# Nanobody substitutions against a DUF6455 family protein

The target is a DUF6455 family protein from an unclassified Cognatishimia.

Target sequence: MPDRETLQKHVYLFDTMSEKLGHDMQQHTLDGDVSIDALTNAVVRCSQCGHADDCAAKLNAARNLSQPPAYCQNKALFKTL

Starting nanobody, numbered sequentially: QVQLVESGGGLVQAGGSLKVSCAASGRFFSLYHMAWFRQAPGKEREFVSGITSDGSTIYADSVKGRFTISRDNTKNTVSLQMDSLKPEDTAVYYCAAIFVLYGLTSDSDDYDYWGQGTQVTVSS

The two are predicted to dock like this:
Amino acid sequence: MPDRETLQKHVYLFDTMSEKLGHDMQQHTLDGDVSIDALTNAVVRCSQCGHADDCAAKLNAARNLSQPPAYCQNKALFKTL
Amino acid sequence: QVQLVESGGGLVQAGGSLKVSCAASGRFFSLYHMAWFRQAPGKEREFVSGITSDGSTIYADSVKGRFTISRDNTKNTVSLQMDSLKPEDTAVYYCAAIFVLYGLTSDSDDYDYWGQGTQVTVSS
Repeated sequence: MPDRETLQKHVYLFDTMSEKLGHDMQQHTLDGDVSIDALTNAVVRCSQCGHADDCAAKLNAARNLSQPPAYCQNKALFKTL
Repeated sequence: QVQLVESGGGLVQAGGSLKVSCAASGRFFSLYHMAWFRQAPGKEREFVSGITSDGSTIYADSVKGRFTISRDNTKNTVSLQMDSLKPEDTAVYYCAAIFVLYGLTSDSDDYDYWGQGTQVTVSS
């Protein structure tokens, strides 16, 4: 289990990535398109990525993204949406 | 970062009712279990009630049957309806959030985010 500080950081990174890709993940959960378990697993995958600093820099530099960075552990999730 | 803001506190007579609410900023409200704690002067912060992200509730024995916790994930709010209030319920009420993987708990040290609190005063 990642420590709490690491999880908090990656909740933020995952949320920001989702937004830049044009996905409202909370709305997806309300619509039944994605489960809470899927989102928690996505945050854990994000915490295991190893590219957090580069990911943060890309997210800060871009208003929108058409696709996640190649290293993103959540590419498959984003494709299902 | 989640920010929590409580509202709805005030002065109420014993036997009365009051509803306190907590507004959460951020889109990941569904990833958190939510809880209400309270702290009376000179006492430690104590657990009042909690609600899981999917809606299961727990209550401290001292408030069961009188208090009702609810959440609205579309509005990012958690509320505590307090009925049959007693002077012993007088306290600052705090909203708190914990990431769902850690589970809902009565230990205040386990919570990741806290509001600033709202005062509830119950007069006899």

All structures and outcomes here are computed predictions, not experimental measurements.

## Step 1: Y102→W

Problem: In the binder's CDR3, Y102 touches target M1, R4 and L7 and hydrogen-bonds to the P2 backbone. What does Y102→W do?

Solution: Predicted affinity is about the same, so the parent sequence stays. Tryptophan keeps the three contacts without the hydrogen bond, which suggests that bond is dispensable.

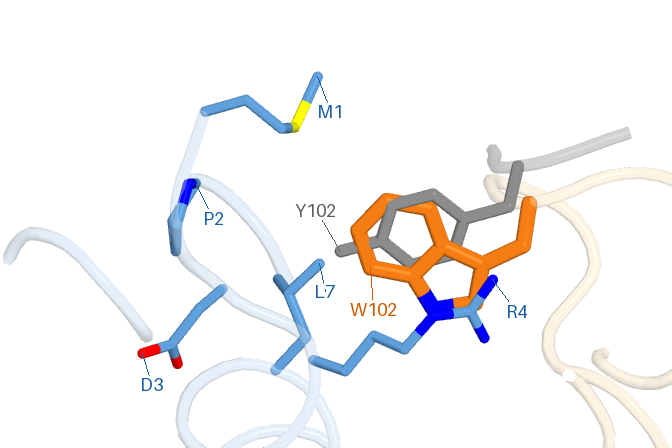
Y102→W beside target M1, P2, R4 and L7, with the old side chain gray, the new one orange and the target blue. These views use one predicted model apiece and draw its polar contacts as dashes; a bond that most other predictions lack is treated as absent in the text.

## Step 2: D112→S

Problem: CDR3's D112 forms a salt bridge with target R4. How does the uncharged D112→S fare?

Solution: The modelled interaction holds level, and D112 stays. Serine hydrogen-bonds to target Q8 instead, perhaps offsetting the lost bridge.

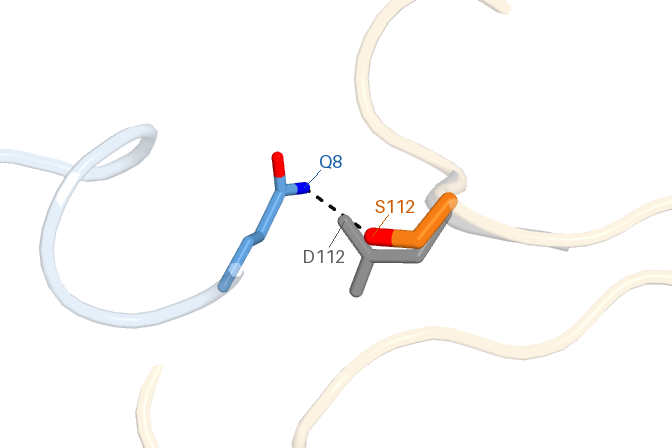
D112→S near target Q8, with the old binder laid onto the new pose.

## Step 3: D110→W

Problem: CDR3's D110 makes a backbone hydrogen bond with target R4. What follows from the bulky D110→W?

Solution: Predicted binding hardly moves, and tryptophan is dropped. It keeps the bond and leans on R4, which also gains a backbone bond with binder D109. Binder Y102 loses target M1 and P2, so gains and losses may cancel.

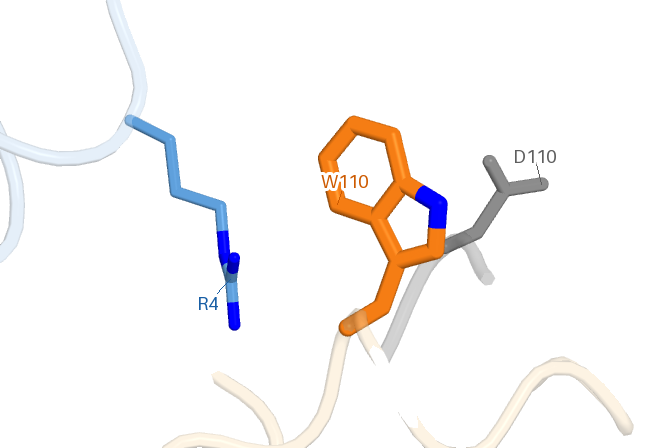
D110→W beside target R4.

## Step 4: D112→N

Problem: D112→N replaces the acid that pairs with target R4 with an amide. Does the charge matter?

Solution: Predicted affinity is similar, and the parent sequence stands. Asparagine only grazes target R4 and Q8, and binder N76 loses its bond to target Q26. The salt bridge appears optional.

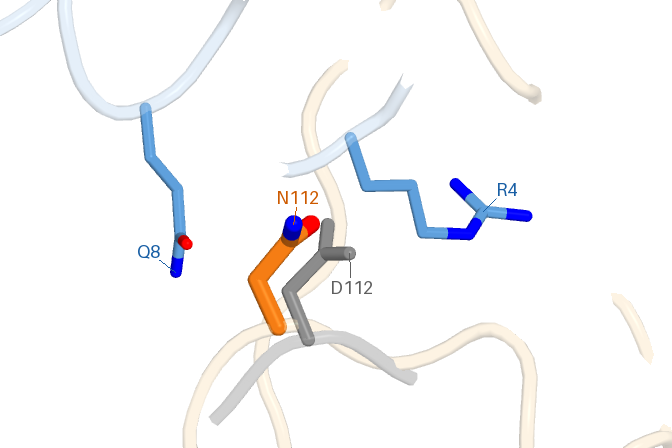
D112→N near target R4 and Q8.

## Step 5: F99→R

Problem: CDR3's F99 rests against target L7, V11 and V43. What happens with F99→R?

Solution: It is predicted to destabilize the complex greatly and is discarded. The binder cannot be placed reliably, so its new contacts are unknown. This nonpolar patch probably cannot accommodate a charge.

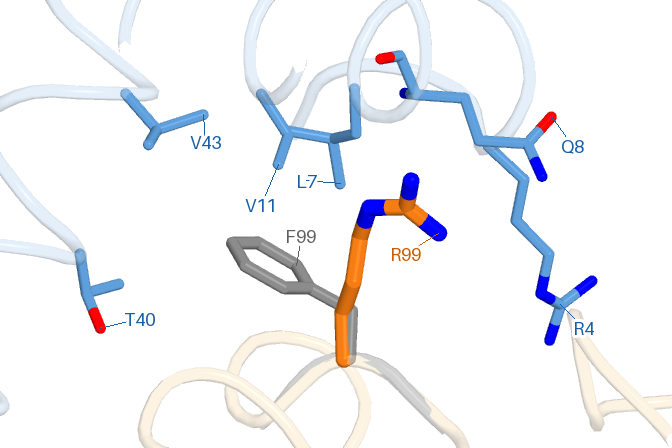
F99→R with target L7, V11, T40 and V43.

## Step 6: S30→I

Problem: In CDR1, S30 makes a backbone hydrogen bond with target Q26. What is the effect of S30→I?

Solution: The modelled interaction gets stronger, and this becomes the parent sequence. Isoleucine keeps the bond and nestles against target Q26 and I36, though binder Y102 loses target M1. Burying more nonpolar surface is the likely benefit.

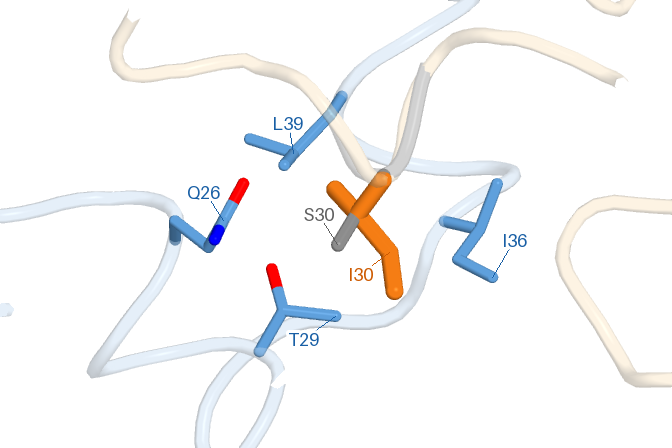
S30→I beside target Q26 and I36.

## Step 7: Y102→F

Problem: Binder Y102 now contacts target R4 and L7 and bonds to the P2 backbone. What if Y102→F removes its hydroxyl?

Solution: Predicted affinity is essentially unchanged, so tyrosine remains. Phenylalanine still meets R4 and L7, and the ring alone seems sufficient.

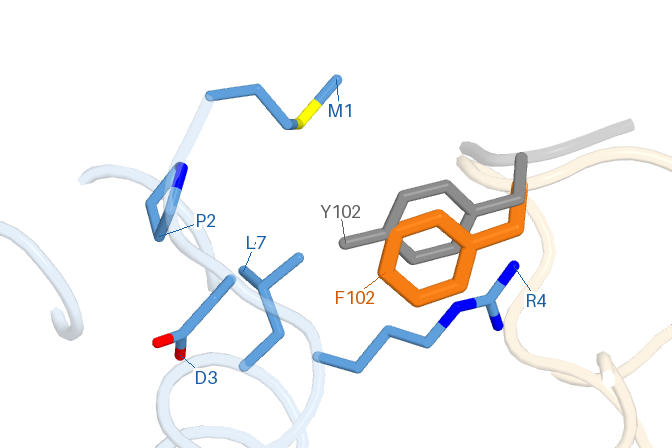
Y102→F beside target P2, R4 and L7.

## Step 8: D110→E

Problem: Binder D110 has a backbone bond with target R4. Does the longer acid of D110→E make a difference?

Solution: The design is predicted to bind about as tightly and is set aside. Glutamate adds a salt bridge to R4, while binder D112 loses a hydrogen bond it has in the parent sequence to target Q8. The trade may be even.

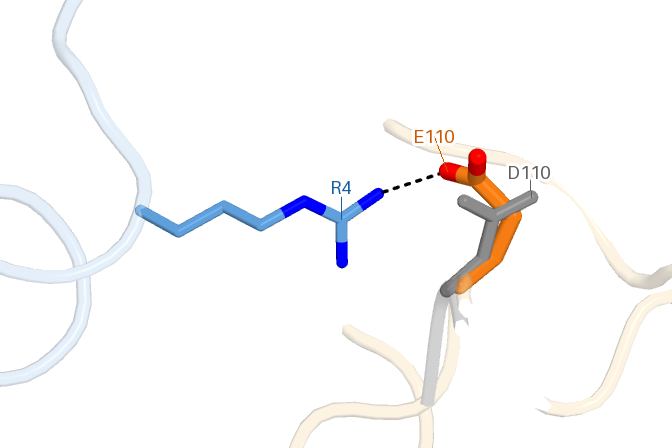
D110→E beside target R4.

## Step 9: F28→L

Problem: CDR1's F28 lies against target V11, F14, D15 and M25. How does the smaller F28→L compare?

Solution: Predicted affinity is much higher, and leucine joins the parent sequence. Here it touches only target D15, so the contacts do not explain the gain. Possibly the rigid ring fits this site awkwardly.

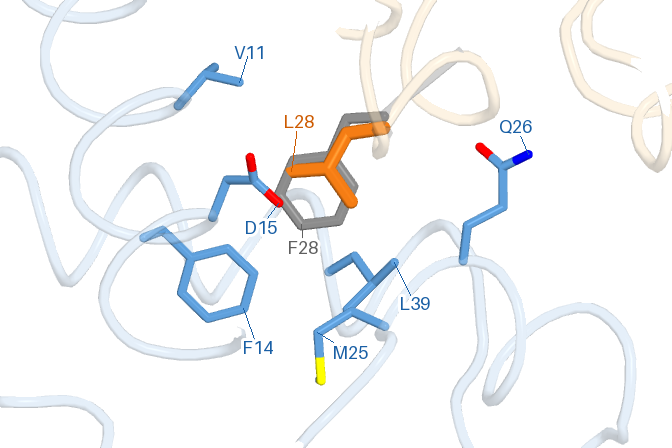
F28→L among target V11, F14, D15 and M25.

## Step 10: I30→L, L31→M, S53→D, D110→E

Problem: Binder I30 contacts target Q26 and I36, L31 touches target L39, CDR2's S53 brushes I36, and D110 bonds to target R4. What do I30→L, L31→M, S53→D and D110→E do together?

Solution: The modelled interaction gets much weaker, and none is kept. Binder L30 trades I36 for target T29 and L30, M31 adds target V43, D53 meets I36, and E110 bridges to R4. Binder V100 loses target T40. An acid against nonpolar I36 could be costly, but no substitution can be singled out.

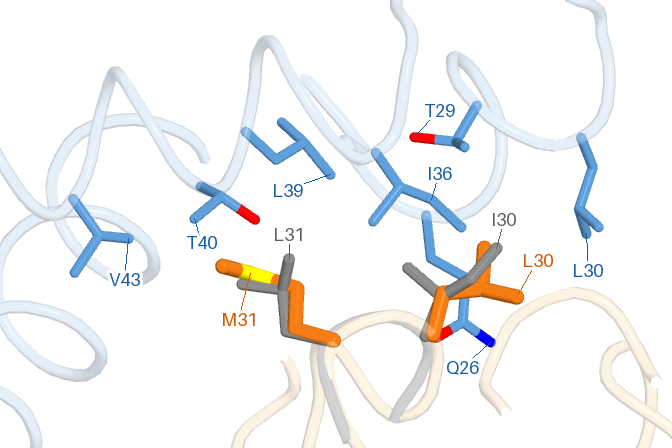
I30→L and L31→M near target Q26, T29, L30, I36, L39 and V43.

## Step 11: D110→E

Problem: With L28 in the binder, D110 still has its backbone bond to target R4. What does D110→E do alone now?

Solution: Predicted affinity stays level, and D110 remains. The salt bridge to R4 forms again, but such pairs often add little because water competes for both charges.

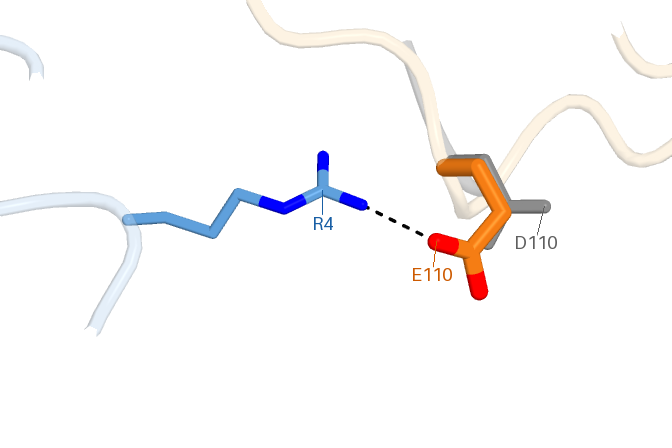
D110→E next to target R4.

## Step 12: I30→Q

Problem: Binder I30 sits against target Q26 and I36, with a backbone bond to Q26. How does the polar I30→Q fare?

Solution: The design is predicted to bind more weakly, so isoleucine stays. Glutamine touches only target T29. Binder L28 and L31 gain contacts, but R27 loses its salt bridge to target E19. The loop seems to shift without its hydrophobic anchor.

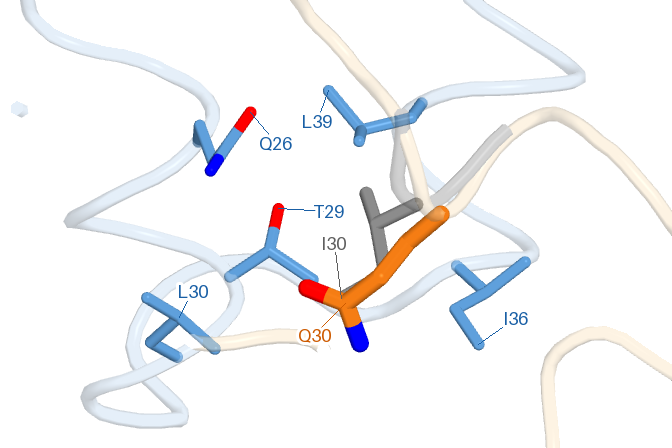
I30→Q near target Q26, T29 and I36.

## Step 13: D54→E

Problem: CDR2's D54 just skims target I36. What does D54→E change?

Solution: The modelled interaction is comparable, and the parent sequence is retained. Glutamate reaches I36, but an acid probably gains little from a nonpolar neighbour.

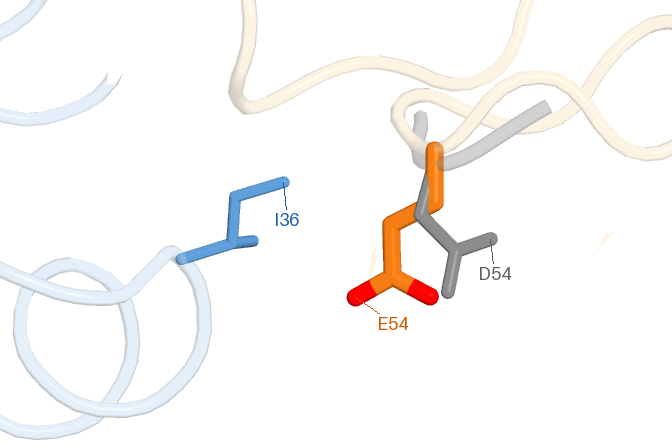
D54→E beside target I36.

## Step 14: I30→S

Problem: I30→S restores the binder's original serine where isoleucine contacts target Q26 and I36. With L28 present, what happens?

Solution: Predicted affinity is far lower, and I30 is kept. Only the backbone bond to Q26 survives, supporting the idea that isoleucine's side-chain packing matters.

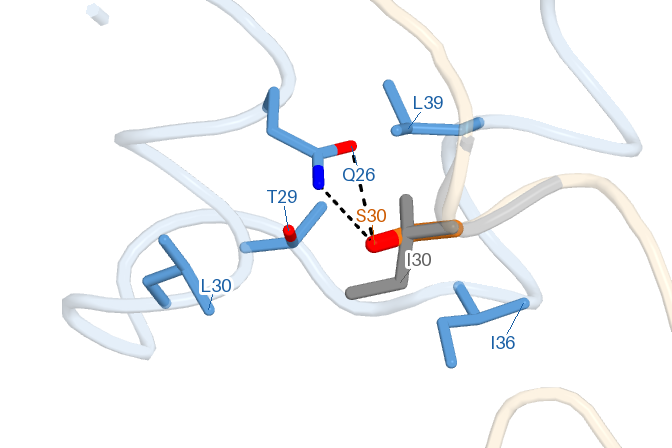
I30→S near target Q26 and I36.

## Step 15: F29→V, Y102→F, S106→T, D110→E

Problem: CDR1's F29 makes a backbone bond with target Q26. In CDR3, Y102 touches target R4 and L7, S106 has no lasting contact, and D110 bonds to R4. What comes of combining F29→V, Y102→F, S106→T and D110→E?

Solution: Together they are predicted to stabilize the complex, and all enter the parent sequence. V29 keeps the bond, F102 adds target M1, E110 bridges to R4, and T106 makes no lasting contact. Binder R27 exchanges packing against target E19 for Y12 and T16, while L28 reaches target M25. CDR1 may be better seated, but no single substitution earns the credit.

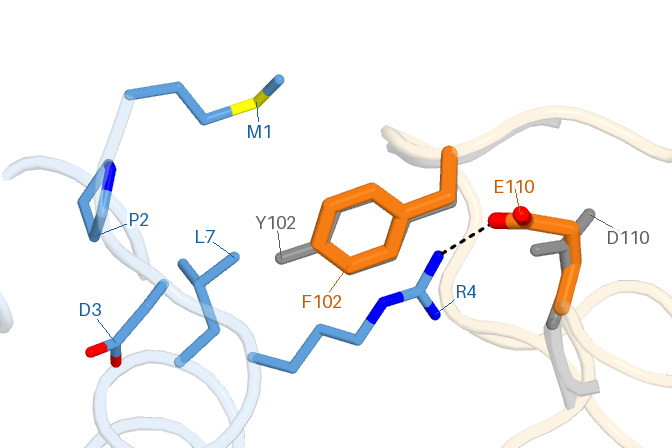
Y102→F and D110→E beside target M1, R4 and L7.

## Step 16: L28→R

Problem: Binder L28 now contacts target V11, F14, D15, M25 and Q26. With acidic D15 nearby, what does L28→R do?

Solution: It is predicted to bind far more weakly, so leucine stays. Arginine forms a salt bridge with D15 but abandons the other contacts. Binder R27 loses its own D15 bridge and its hold on Y12 and T16. The arginines probably compete, leaving the nonpolar site poorly filled.

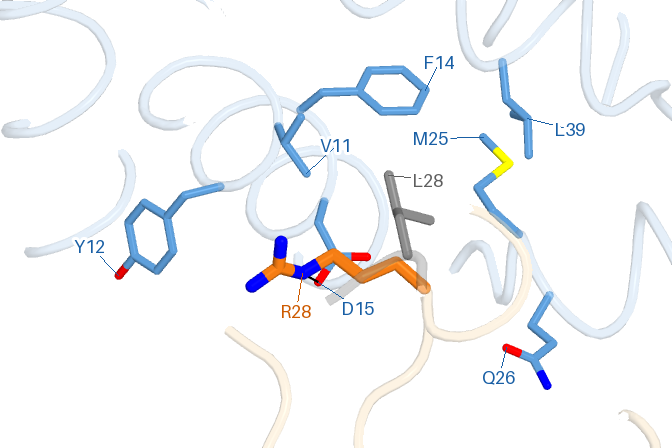
L28→R among target V11, F14, D15, M25 and Q26.

## Step 17: F102→Y

Problem: Binder F102 touches target M1, R4 and L7. What if F102→Y returns the hydroxyl?

Solution: Predicted affinity is about equal, and F102 remains. The bond to the target's P2 backbone returns, and binder Y113 bonds to target Q8. Again the ring appears to be what counts.

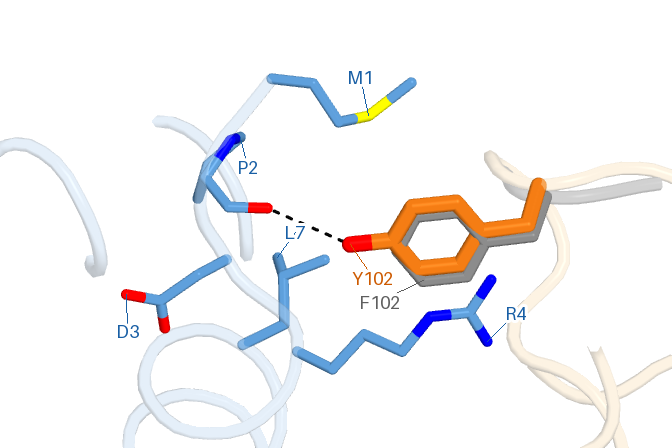
F102→Y beside target M1, P2, R4 and L7.

## What this target wants

The best design comes from step 15 and carries F28→L, F29→V, S30→I, Y102→F, S106→T and D110→E. It is predicted to bind much more tightly than the start, with a confidently modelled interface.

Final sequence: QVQLVESGGGLVQAGGSLKVSCAASGRLVILYHMAWFRQAPGKEREFVSGITSDGSTIYADSVKGRFTISRDNTKNTVSLQMDSLKPEDTAVYYCAAIFVLFGLTTDSDEYDYWGQGTQVTVSS

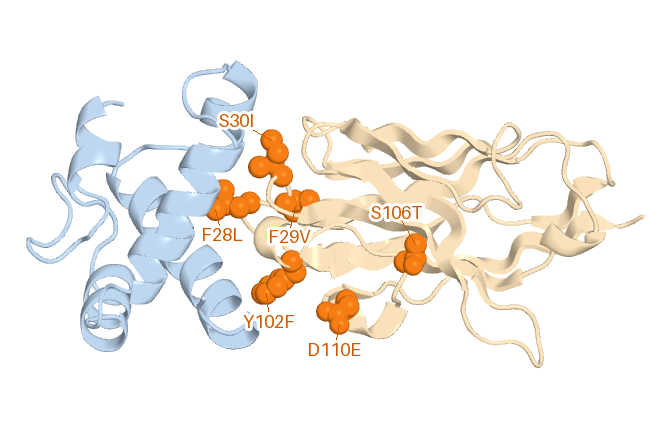
The final complex, with the target pale blue, the binder pale orange and the changed side chains as orange spheres.

In CDR1, the predictions favor leucine at 28, facing target V11, F14 and M25, and isoleucine at 30, against target Q26, T29 and L30. Beside them, binder R27 pairs with target D15 and E19, and L31 covers target L39. Binder V29, I30, N73 and N76 hydrogen-bond to target Q26.

In CDR3, they favor keeping nonpolar F99 against target L7, V11 and T40, with V100 and L101 alongside. All three aromatic residues tried at binder 102 serve about equally. Binder 110 and 112 tolerate varied side chains, and their salt bridges to target R4 bring no clear predicted gain.

The predictions argue against arginine at binder 28 or 99, the larger phenylalanine at 28, and polar serine or glutamine at 30.